The starting design is a 122-residue nanobody that sits against a helical patch of a DUF6877 domain-containing protein from Limosilactobacillus, touching it with all three CDR loops and part of the framework.

The target sequence is: MKDGTKRLRELMEEYDFPLEAIDDILYRLGLHFLSGGQPTDDYVWMQVRYFENLVKFGKVARKEKVK

The starting nanobody is: QVQLQESGGGLVQAGGSLRLSCAASGTTFIILLAGWYRQAPGKERELVASITFNGRTDYADSVKGRFTISRDNAKNTVYLQMNSLKPEDTAVYYCAVFVVDISRGGALTAYWGQGTQVTVSS

Computed backbone of the complex, before any changes:
């Protein structure tokens, strides 16, 4: 099974997500892991899909690369 | 890896105050979510308070207005200020953190403290 948190980190490194959205997802993931959840769980991938949809529908900008 | 050291527990009379501290040490990491949980005898562990990396806080209804969670990023320390304590606040209090561990390729991991006893006498 694939680790959803790795994909989530890749998205956050590449795109400028709103701080409120990042805060919500990290809160949900934090509670998930503190209650014994796994990074391969569907719940983690639901958060990844949420961020991927923001990218797909043009709601976030790609971060500017450091020269 | 991360180690958590809790302190500040003890015996206090009802109406009193305590401040719990949780110092996180270890390899390079960033705390994304920190929380305080408590477990009284015969009861399930419950989330008392949490704080995100952006400083957003959340509290159990039973402690709202009395407890305040905070963090000091320079010291990697999380605090729980507990005011107007009641006998029903008696429990073992656990610090827990959800971190990104930079030394492990940015792995997202949870760590728990050993717990500190808080006893509130009437």
């Amino acid at each position: 099974m694939k680790d959803g948190t790795k994909r989530l980190r890749e998205l956050m490194e590449e795109y400028d997500f709103p701080l409120e959205a990042i805060d919500d997802i990290l809160y949900r993931l934090g509670l998930h892991f503190l209650s014994g959840g796994q990074p391969t769980d569907d719940y983690v991938w639901m958060q990844v899909r949420y961020f991927e949809n923001l990218v797909k529908f043009g709601k976030v900008a790609r971060k500017e690369k450091v020269k | 890896q991360v180690q958590l050291q809790e302190s500040g527990g003890g015996l206090v009379q009802a109406g009193g105050s305590l401040r719990l501290s949780c110092a996180a040490s270890g390899t390079t990491f960033i705390i994304l979510l920190a929380g305080w949980y408590r477990q009284a005898p015969g009861k399930e562990r419950e989330l008392v308070a949490s704080i995100t990396f952006n400083g957003r806080t959340d509290y159990a209804d039973s402690v709202k207005g009395r407890f305040t969670i905070s963090r000091d990023n320079a010291k990697n320390t999380v605090y729980l200020q507990m005011n107007s304590l009641k006998p029903e606040d008696t429990a073992v209090y656990y610090c827990a953190v959800f971190v990104v561990d930079i030394s492990r390729g940015g792995a997202l991991t949870a760590y728990w403290g050993q717990g500190t006893q808080v006893t509130v006498s009437s």

Residues are numbered sequentially along each chain, not by an antibody scheme. CDR1 lies over target L26, Y27, G30 and L31, while CDR2 meets the region around the acidic D23 and D24. CDR3 reaches from target T5 and R9 across to F33 and L34, where the framework joins in. All structures and binding outcomes here come from computation, not measurement.

What happens when the binder loses a negative charge through D58->N? The CDR2 aspartate hydrogen-bonds to target Y27. Predicted affinity rises, and the mutation is carried forward. The asparagine rests against Y27 without that hydrogen bond, so the benefit may come from removing an acid near a target surface that is already acidic.

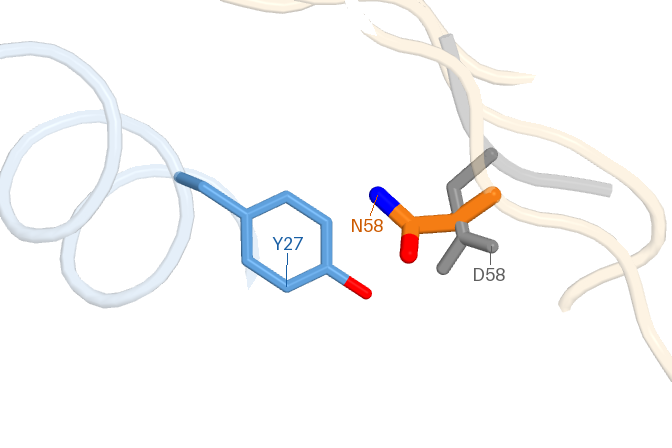
D58->N beside target Y27, with the old side chain in gray, the new one in orange and target residues in blue. In every panel, a dashed line is a polar contact in that particular model; the description keeps to bonds found in a majority of the models.

How does F98->L in CDR3 fare? The phenylalanine lies against target L29, G30 and F33. This variant is expected to be a much weaker binder, and it yields no reliable bound structure. Glycine has no side chain, so target G30 plausibly leaves a shallow hollow that a broad ring covers better than leucine does.

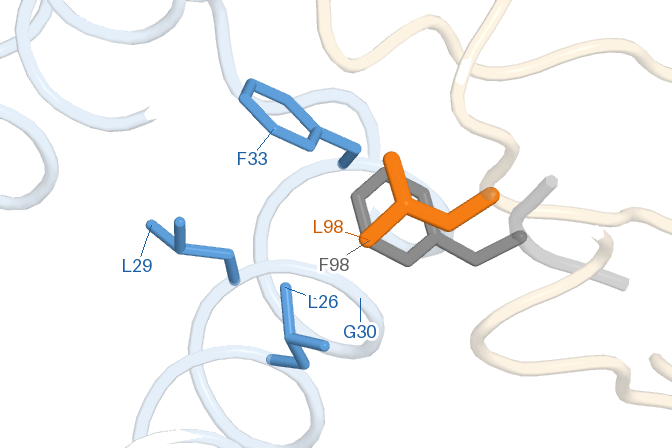
F98->L with target L26, L29, G30 and F33.

What does a larger side chain do in N54->Y? The CDR2 asparagine only grazes target L19 and D23. Predicted binding is stronger, making this the best design so far. The tyrosine packs against target L19, I22, D23 and L26. Elsewhere, binder L47 picks up target L31 and binder T52 loses target Y27. Covering an underused, largely hydrophobic patch is the likely gain.

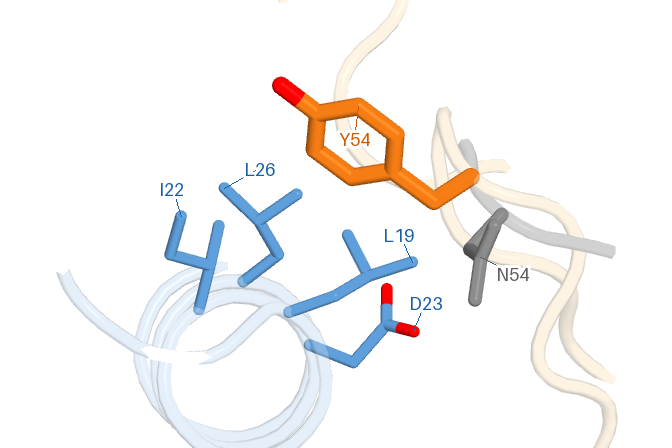
N54->Y with target L19, I22, D23 and L26.

And a ring nearby, with T52->F? The threonine hydrogen-bonds to target D23 and packs against D23 and L26. The calculation strongly disfavors the change, and the binder cannot be placed with confidence. Phenylalanine has no hydroxyl to offer the aspartate, and its rigid, nonpolar bulk may be a poor match for this polar spot.

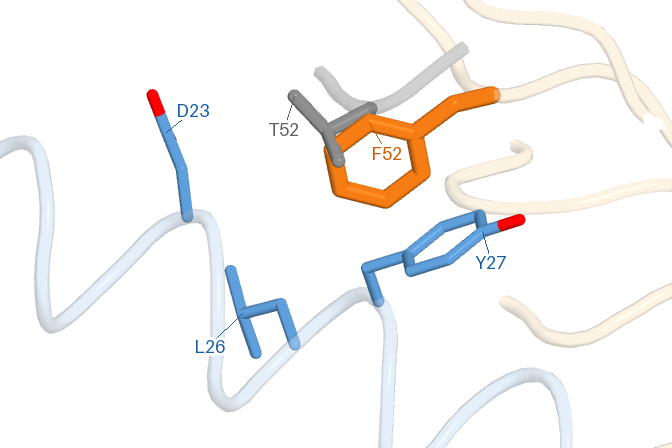
T52->F near target D23, L26 and Y27.

Does adding a hydroxyl through A96->S matter? This alanine at the base of CDR3 touches target L34. The mutation is expected to hurt. Serine still reaches L34, though binder L47 loses its contact with target L31. A polar group is probably less comfortable in the hydrophobic cluster around target L34.

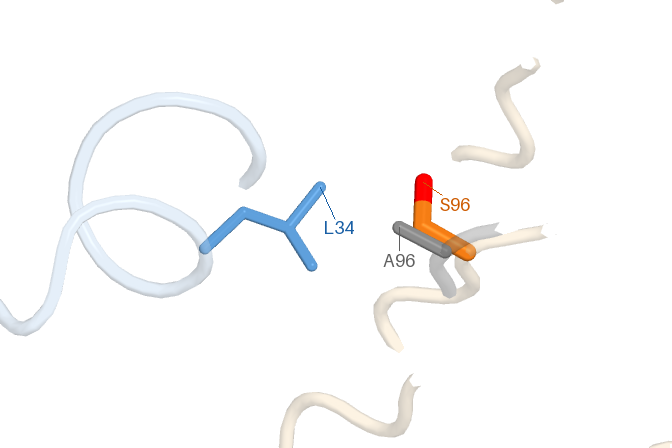
A96->S next to target L34.

What comes of pairing Y54->F + F98->L? Binder Y54 covers target L19, I22, D23 and L26, while binder F98 covers L29, G30 and F33. Predicted affinity falls. F54 keeps the tyrosine's partners, but L98 misses target L29, and binder A110 parts from target F33. Position 98 is the likelier cause given its earlier result, although this pair does not separate the two.

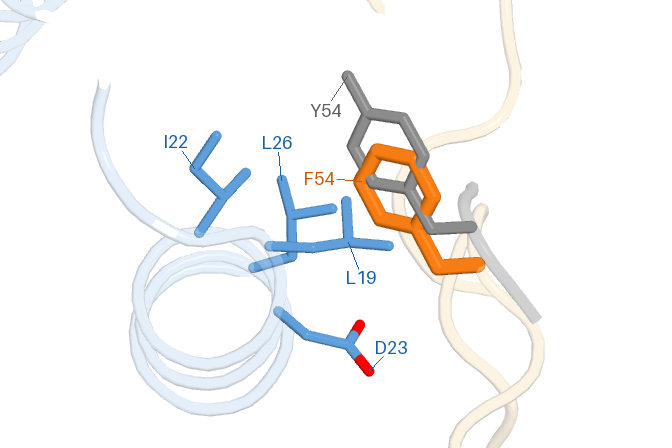
The Y54->F mutation with target L19, I22, D23 and L26.

What if a CDR1 side chain is shortened by L32->V? The leucine leans on target L26. Predicted binding is weaker. Valine still touches L26, but binder Y54 loses target I22 and L26, and binder R56 no longer packs against target D23. This suggests that the leucine also helps position the neighboring loop.

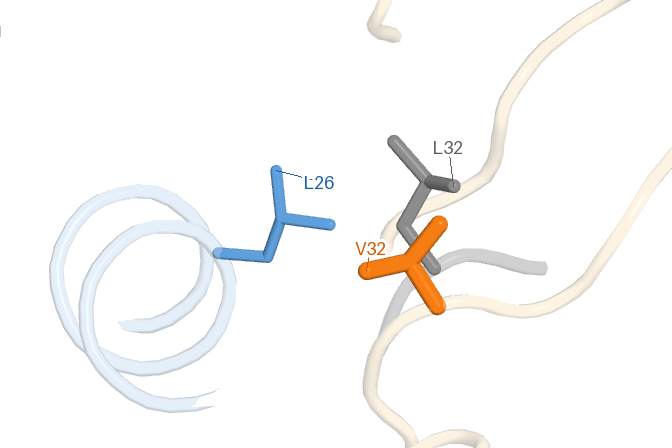
L32->V next to target L26.

How does the next position respond to L33->P? The leucine spans target Y27, G30 and L31. Predicted affinity drops sharply, with no trustworthy arrangement of the complex to inspect. Proline has less reach, restricts the backbone and lacks an amide hydrogen, so it may disturb both the packing and the local fold.

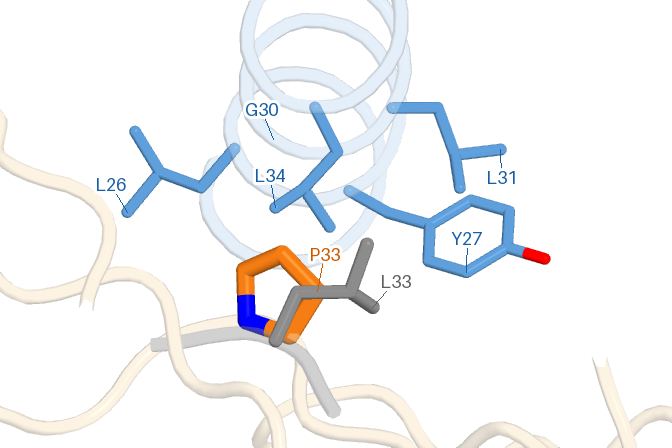
L33->P with target L26, Y27, G30, L31 and L34.

What about a polar residue in CDR3, with F98->N? The ring being replaced contacts target L29, G30 and F33. This is expected to hurt badly, and no dependable binding geometry emerges. A small amide is presumably a poor cover for a nonpolar surface that offers little to replace its hydrogen bonds with water.

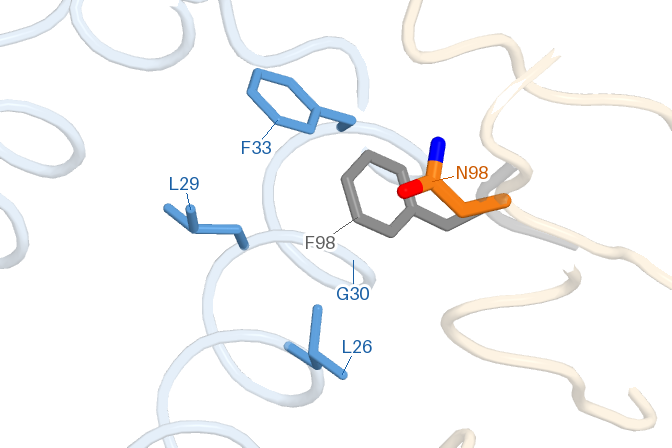
F98->N with target L26, L29, G30 and F33.

How do two glutamates, Y54->E + L108->E, play out? Binder Y54 contacts target L19, I22, D23 and L26, and binder L108 touches target T5. The variant is expected to be a far weaker binder. E108 forms a salt bridge with target R9, but E54 gives up I22 and L26 and sits against the acidic D23. Lost hydrophobic packing and charge repulsion probably outweigh the new ion pair, with each mutation's share unknown.

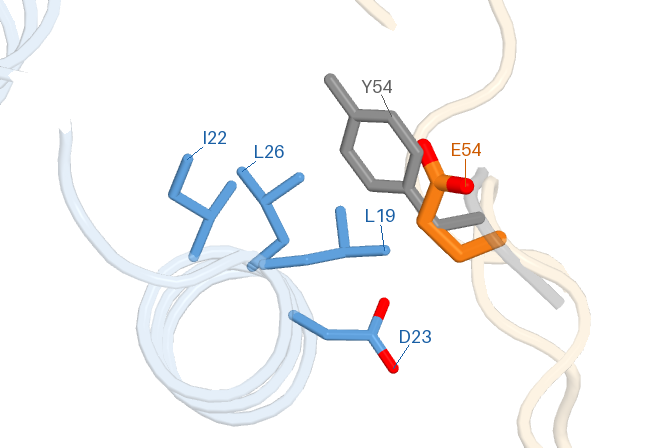
The Y54->E mutation with target L19, I22, D23 and L26.

What if the same positions take Y54->L + L108->F? Again, the tyrosine starts on target L19, I22, D23 and L26, and the leucine on target T5. The calculation favors this pair, which becomes the best design so far. L54 packs against target L19 and D23 and makes a backbone hydrogen bond with D23, while F108 spreads over target T5, R9 and L26. Either the added bond or the ring's broader reach could contribute.

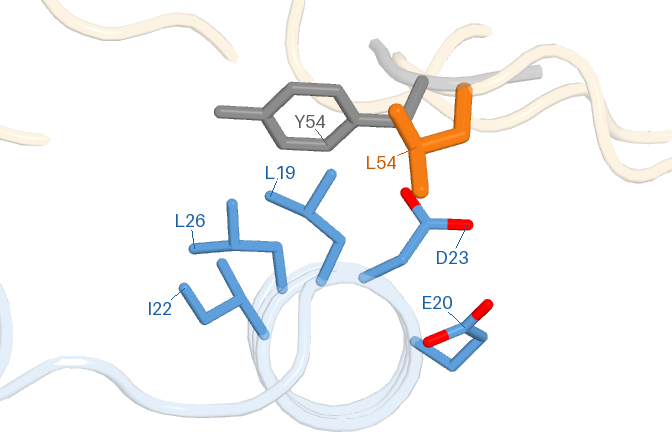
The Y54->L mutation with target L19, E20, I22, D23 and L26.

How does F98->L behave in this new setting? The phenylalanine still sits on target L29, G30 and F33. Predicted binding weakens. Leucine holds G30 and F33 but not L29, and although binder F108 now reaches target F33, binder A110 loses target L34. The ring again seems to fill this site better.

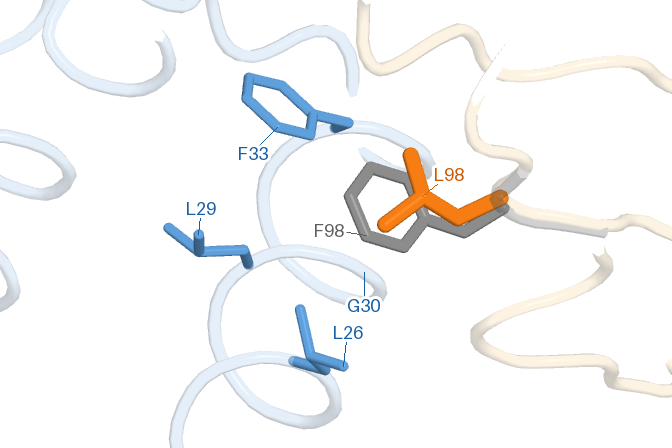
F98->L among target L26, L29, G30 and F33.

What do two more aromatics bring in L33->F + L54->Y? Binder L33 touches target Y27, G30 and L31, while binder L54 touches L19 and D23 and has its backbone hydrogen bond. The pair is disfavored by the calculation. F33 adds target L34 and Y54 adds target I22, but the backbone bond to D23 disappears. Extra contacts need not mean a better fit, and either mutation could be responsible.

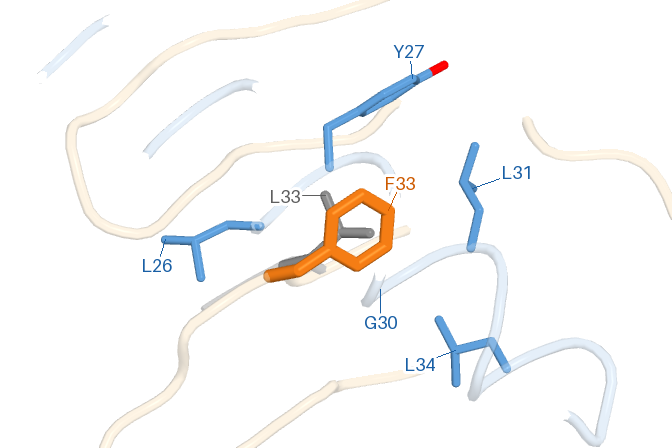
The L33->F mutation with target L26, Y27, G30, L31 and L34.

What is the effect of adding opposite charges through T52->R + G105->D? The threonine hydrogen-bonds to target D23 and packs against D23 and Y27, while the glycine by now only brushes target R9. Predicted affinity is about unchanged, and the pair is not kept. R52 retains the packing and trades the hydrogen bond for a salt bridge with target D24, perhaps an even exchange. D105 hardly engages R9.

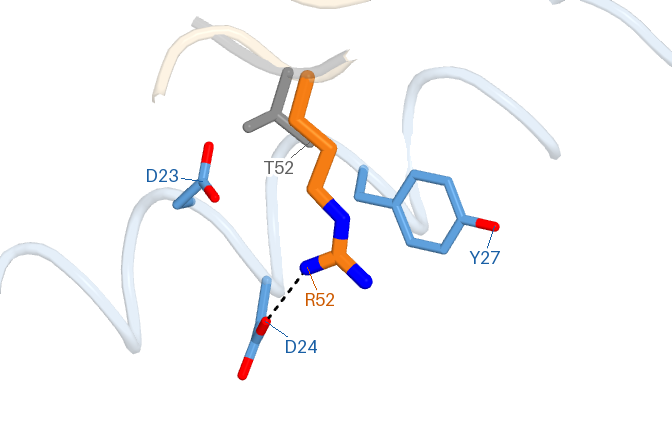
The T52->R mutation with target D23, D24 and Y27.

Where does L54->Y + F98->L lead? Binder L54 lies on target L19 and D23, and binder F98 on target L29, G30 and F33. The result is expected to be a weaker binder. Y54 touches target L19 and I22 but lets go of D23, and binder L33 loses target L31. L98 keeps all the ring's partners this time, so a missing L29 contact cannot explain this result.

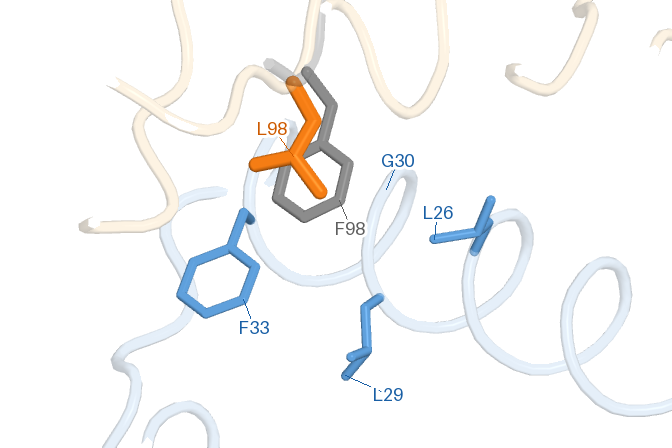
The F98->L mutation with target L26, L29, G30 and F33.

What happens at the rim with F53->L + A107->E? In the best design so far, binder F53 only skims target D23, and binder A107 only skims target R9. Predicted binding stays roughly level, and neither mutation is adopted. Both replacements remain just as loosely engaged, which probably leaves their chemistry little to act on.

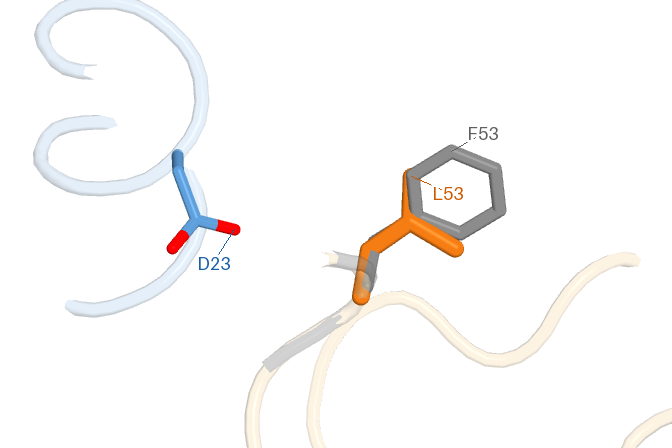
The F53->L mutation near target D23.

What does L54->Y do on its own? The leucine contacts target L19 and D23, with a backbone hydrogen bond to the latter. Predicted affinity falls, so leucine is preferred here when binder F108 is present. Tyrosine covers more ground, reaching target I22 and L26 as well, but lacks the backbone bond. The smaller residue may let the loop settle better against the helix.

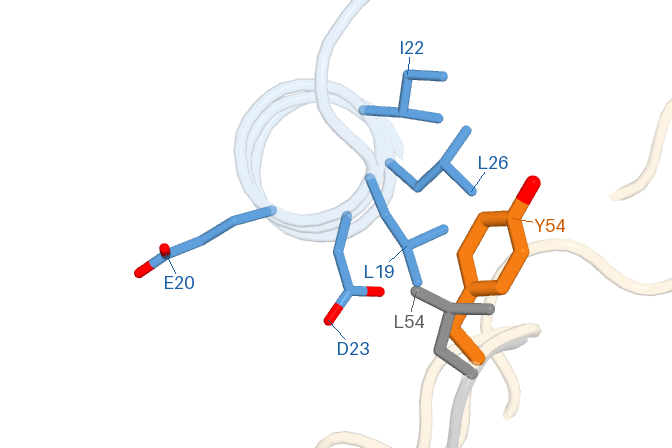
L54->Y with target L19, E20, I22, D23 and L26.

How is an acid received in F108->D? The phenylalanine rests on target T5, R9 and L26. Predicted binding is much weaker. Aspartate scarcely reaches T5 or R9 and forms no salt bridge, while binder A110 loses target F33. Despite the nearby arginine, this site appears to reward nonpolar bulk over negative charge.

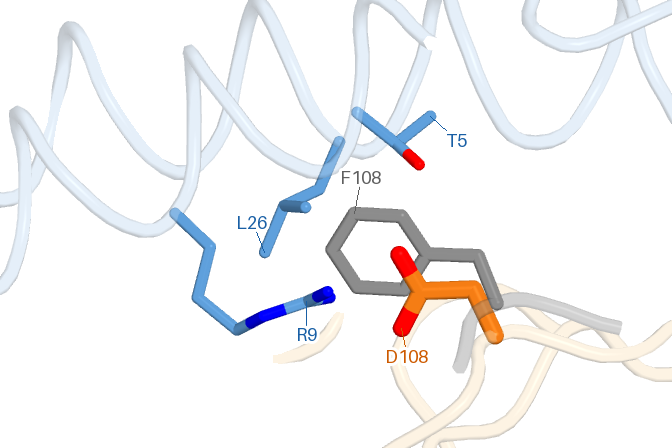
F108->D with target T5, R9 and L26.

What do two asparagines in CDR2, T52->N + L54->N, change? Binder T52 packs against target D23 and Y27, binder L54 against L19 and D23, and both hydrogen-bond to D23. Predicted affinity falls steeply. N52 keeps a hydrogen bond to D23 but none of the packing, and N54 makes only glancing contact. The combined loss of packing and of the backbone bond is the likely cause.

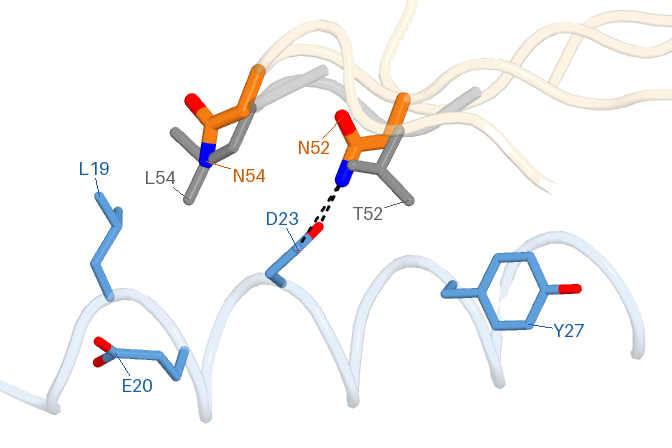
T52->N + L54->N with target L19, E20, D23 and Y27.

The best design overall carries D58->N + N54->L + L108->F relative to the start. It is expected to be a much stronger binder than the starting nanobody, and its modelled interface is moderately confident.

Its sequence is: QVQLQESGGGLVQAGGSLRLSCAASGTTFIILLAGWYRQAPGKERELVASITFLGRTNYADSVKGRFTISRDNAKNTVYLQMNSLKPEDTAVYYCAVFVVDISRGGAFTAYWGQGTQVTVSS

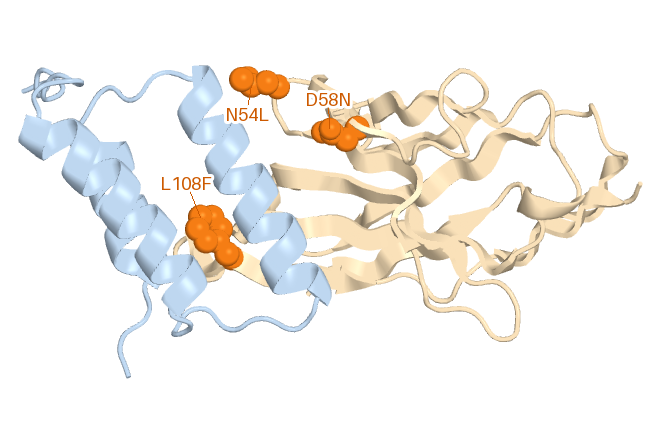
The whole final complex, with the target in pale blue, the binder in pale orange and the side chains that differ from the start as orange spheres.

Against this target, the predictions favor a binder that covers the exposed helical face with well-fitted hydrophobic side chains. In CDR3, that means phenylalanine at 98 over target L29, G30 and F33, and a large nonpolar residue such as phenylalanine at 108 against target T5, R9 and L26. Binder leucines 32 and 33 cover the middle of the site, while a small nonpolar residue at 96 joins binder Y37, A110 and W112 around target L34.

Near the target's acidic D23 and D24, the predictions favor packing combined with polar bonds. Binder position 54 does best with leucine, and position 58 prefers neutral asparagine to aspartate. Position 52 suits a residue that both packs and bonds, such as threonine, with arginine tolerated in the one pairing tried. The calculations argue against shrinking binder residue 32 or 98, proline at 33, phenylalanine at 52, and small polar or acidic replacements at the hydrophobic positions, even where a salt bridge looks within reach.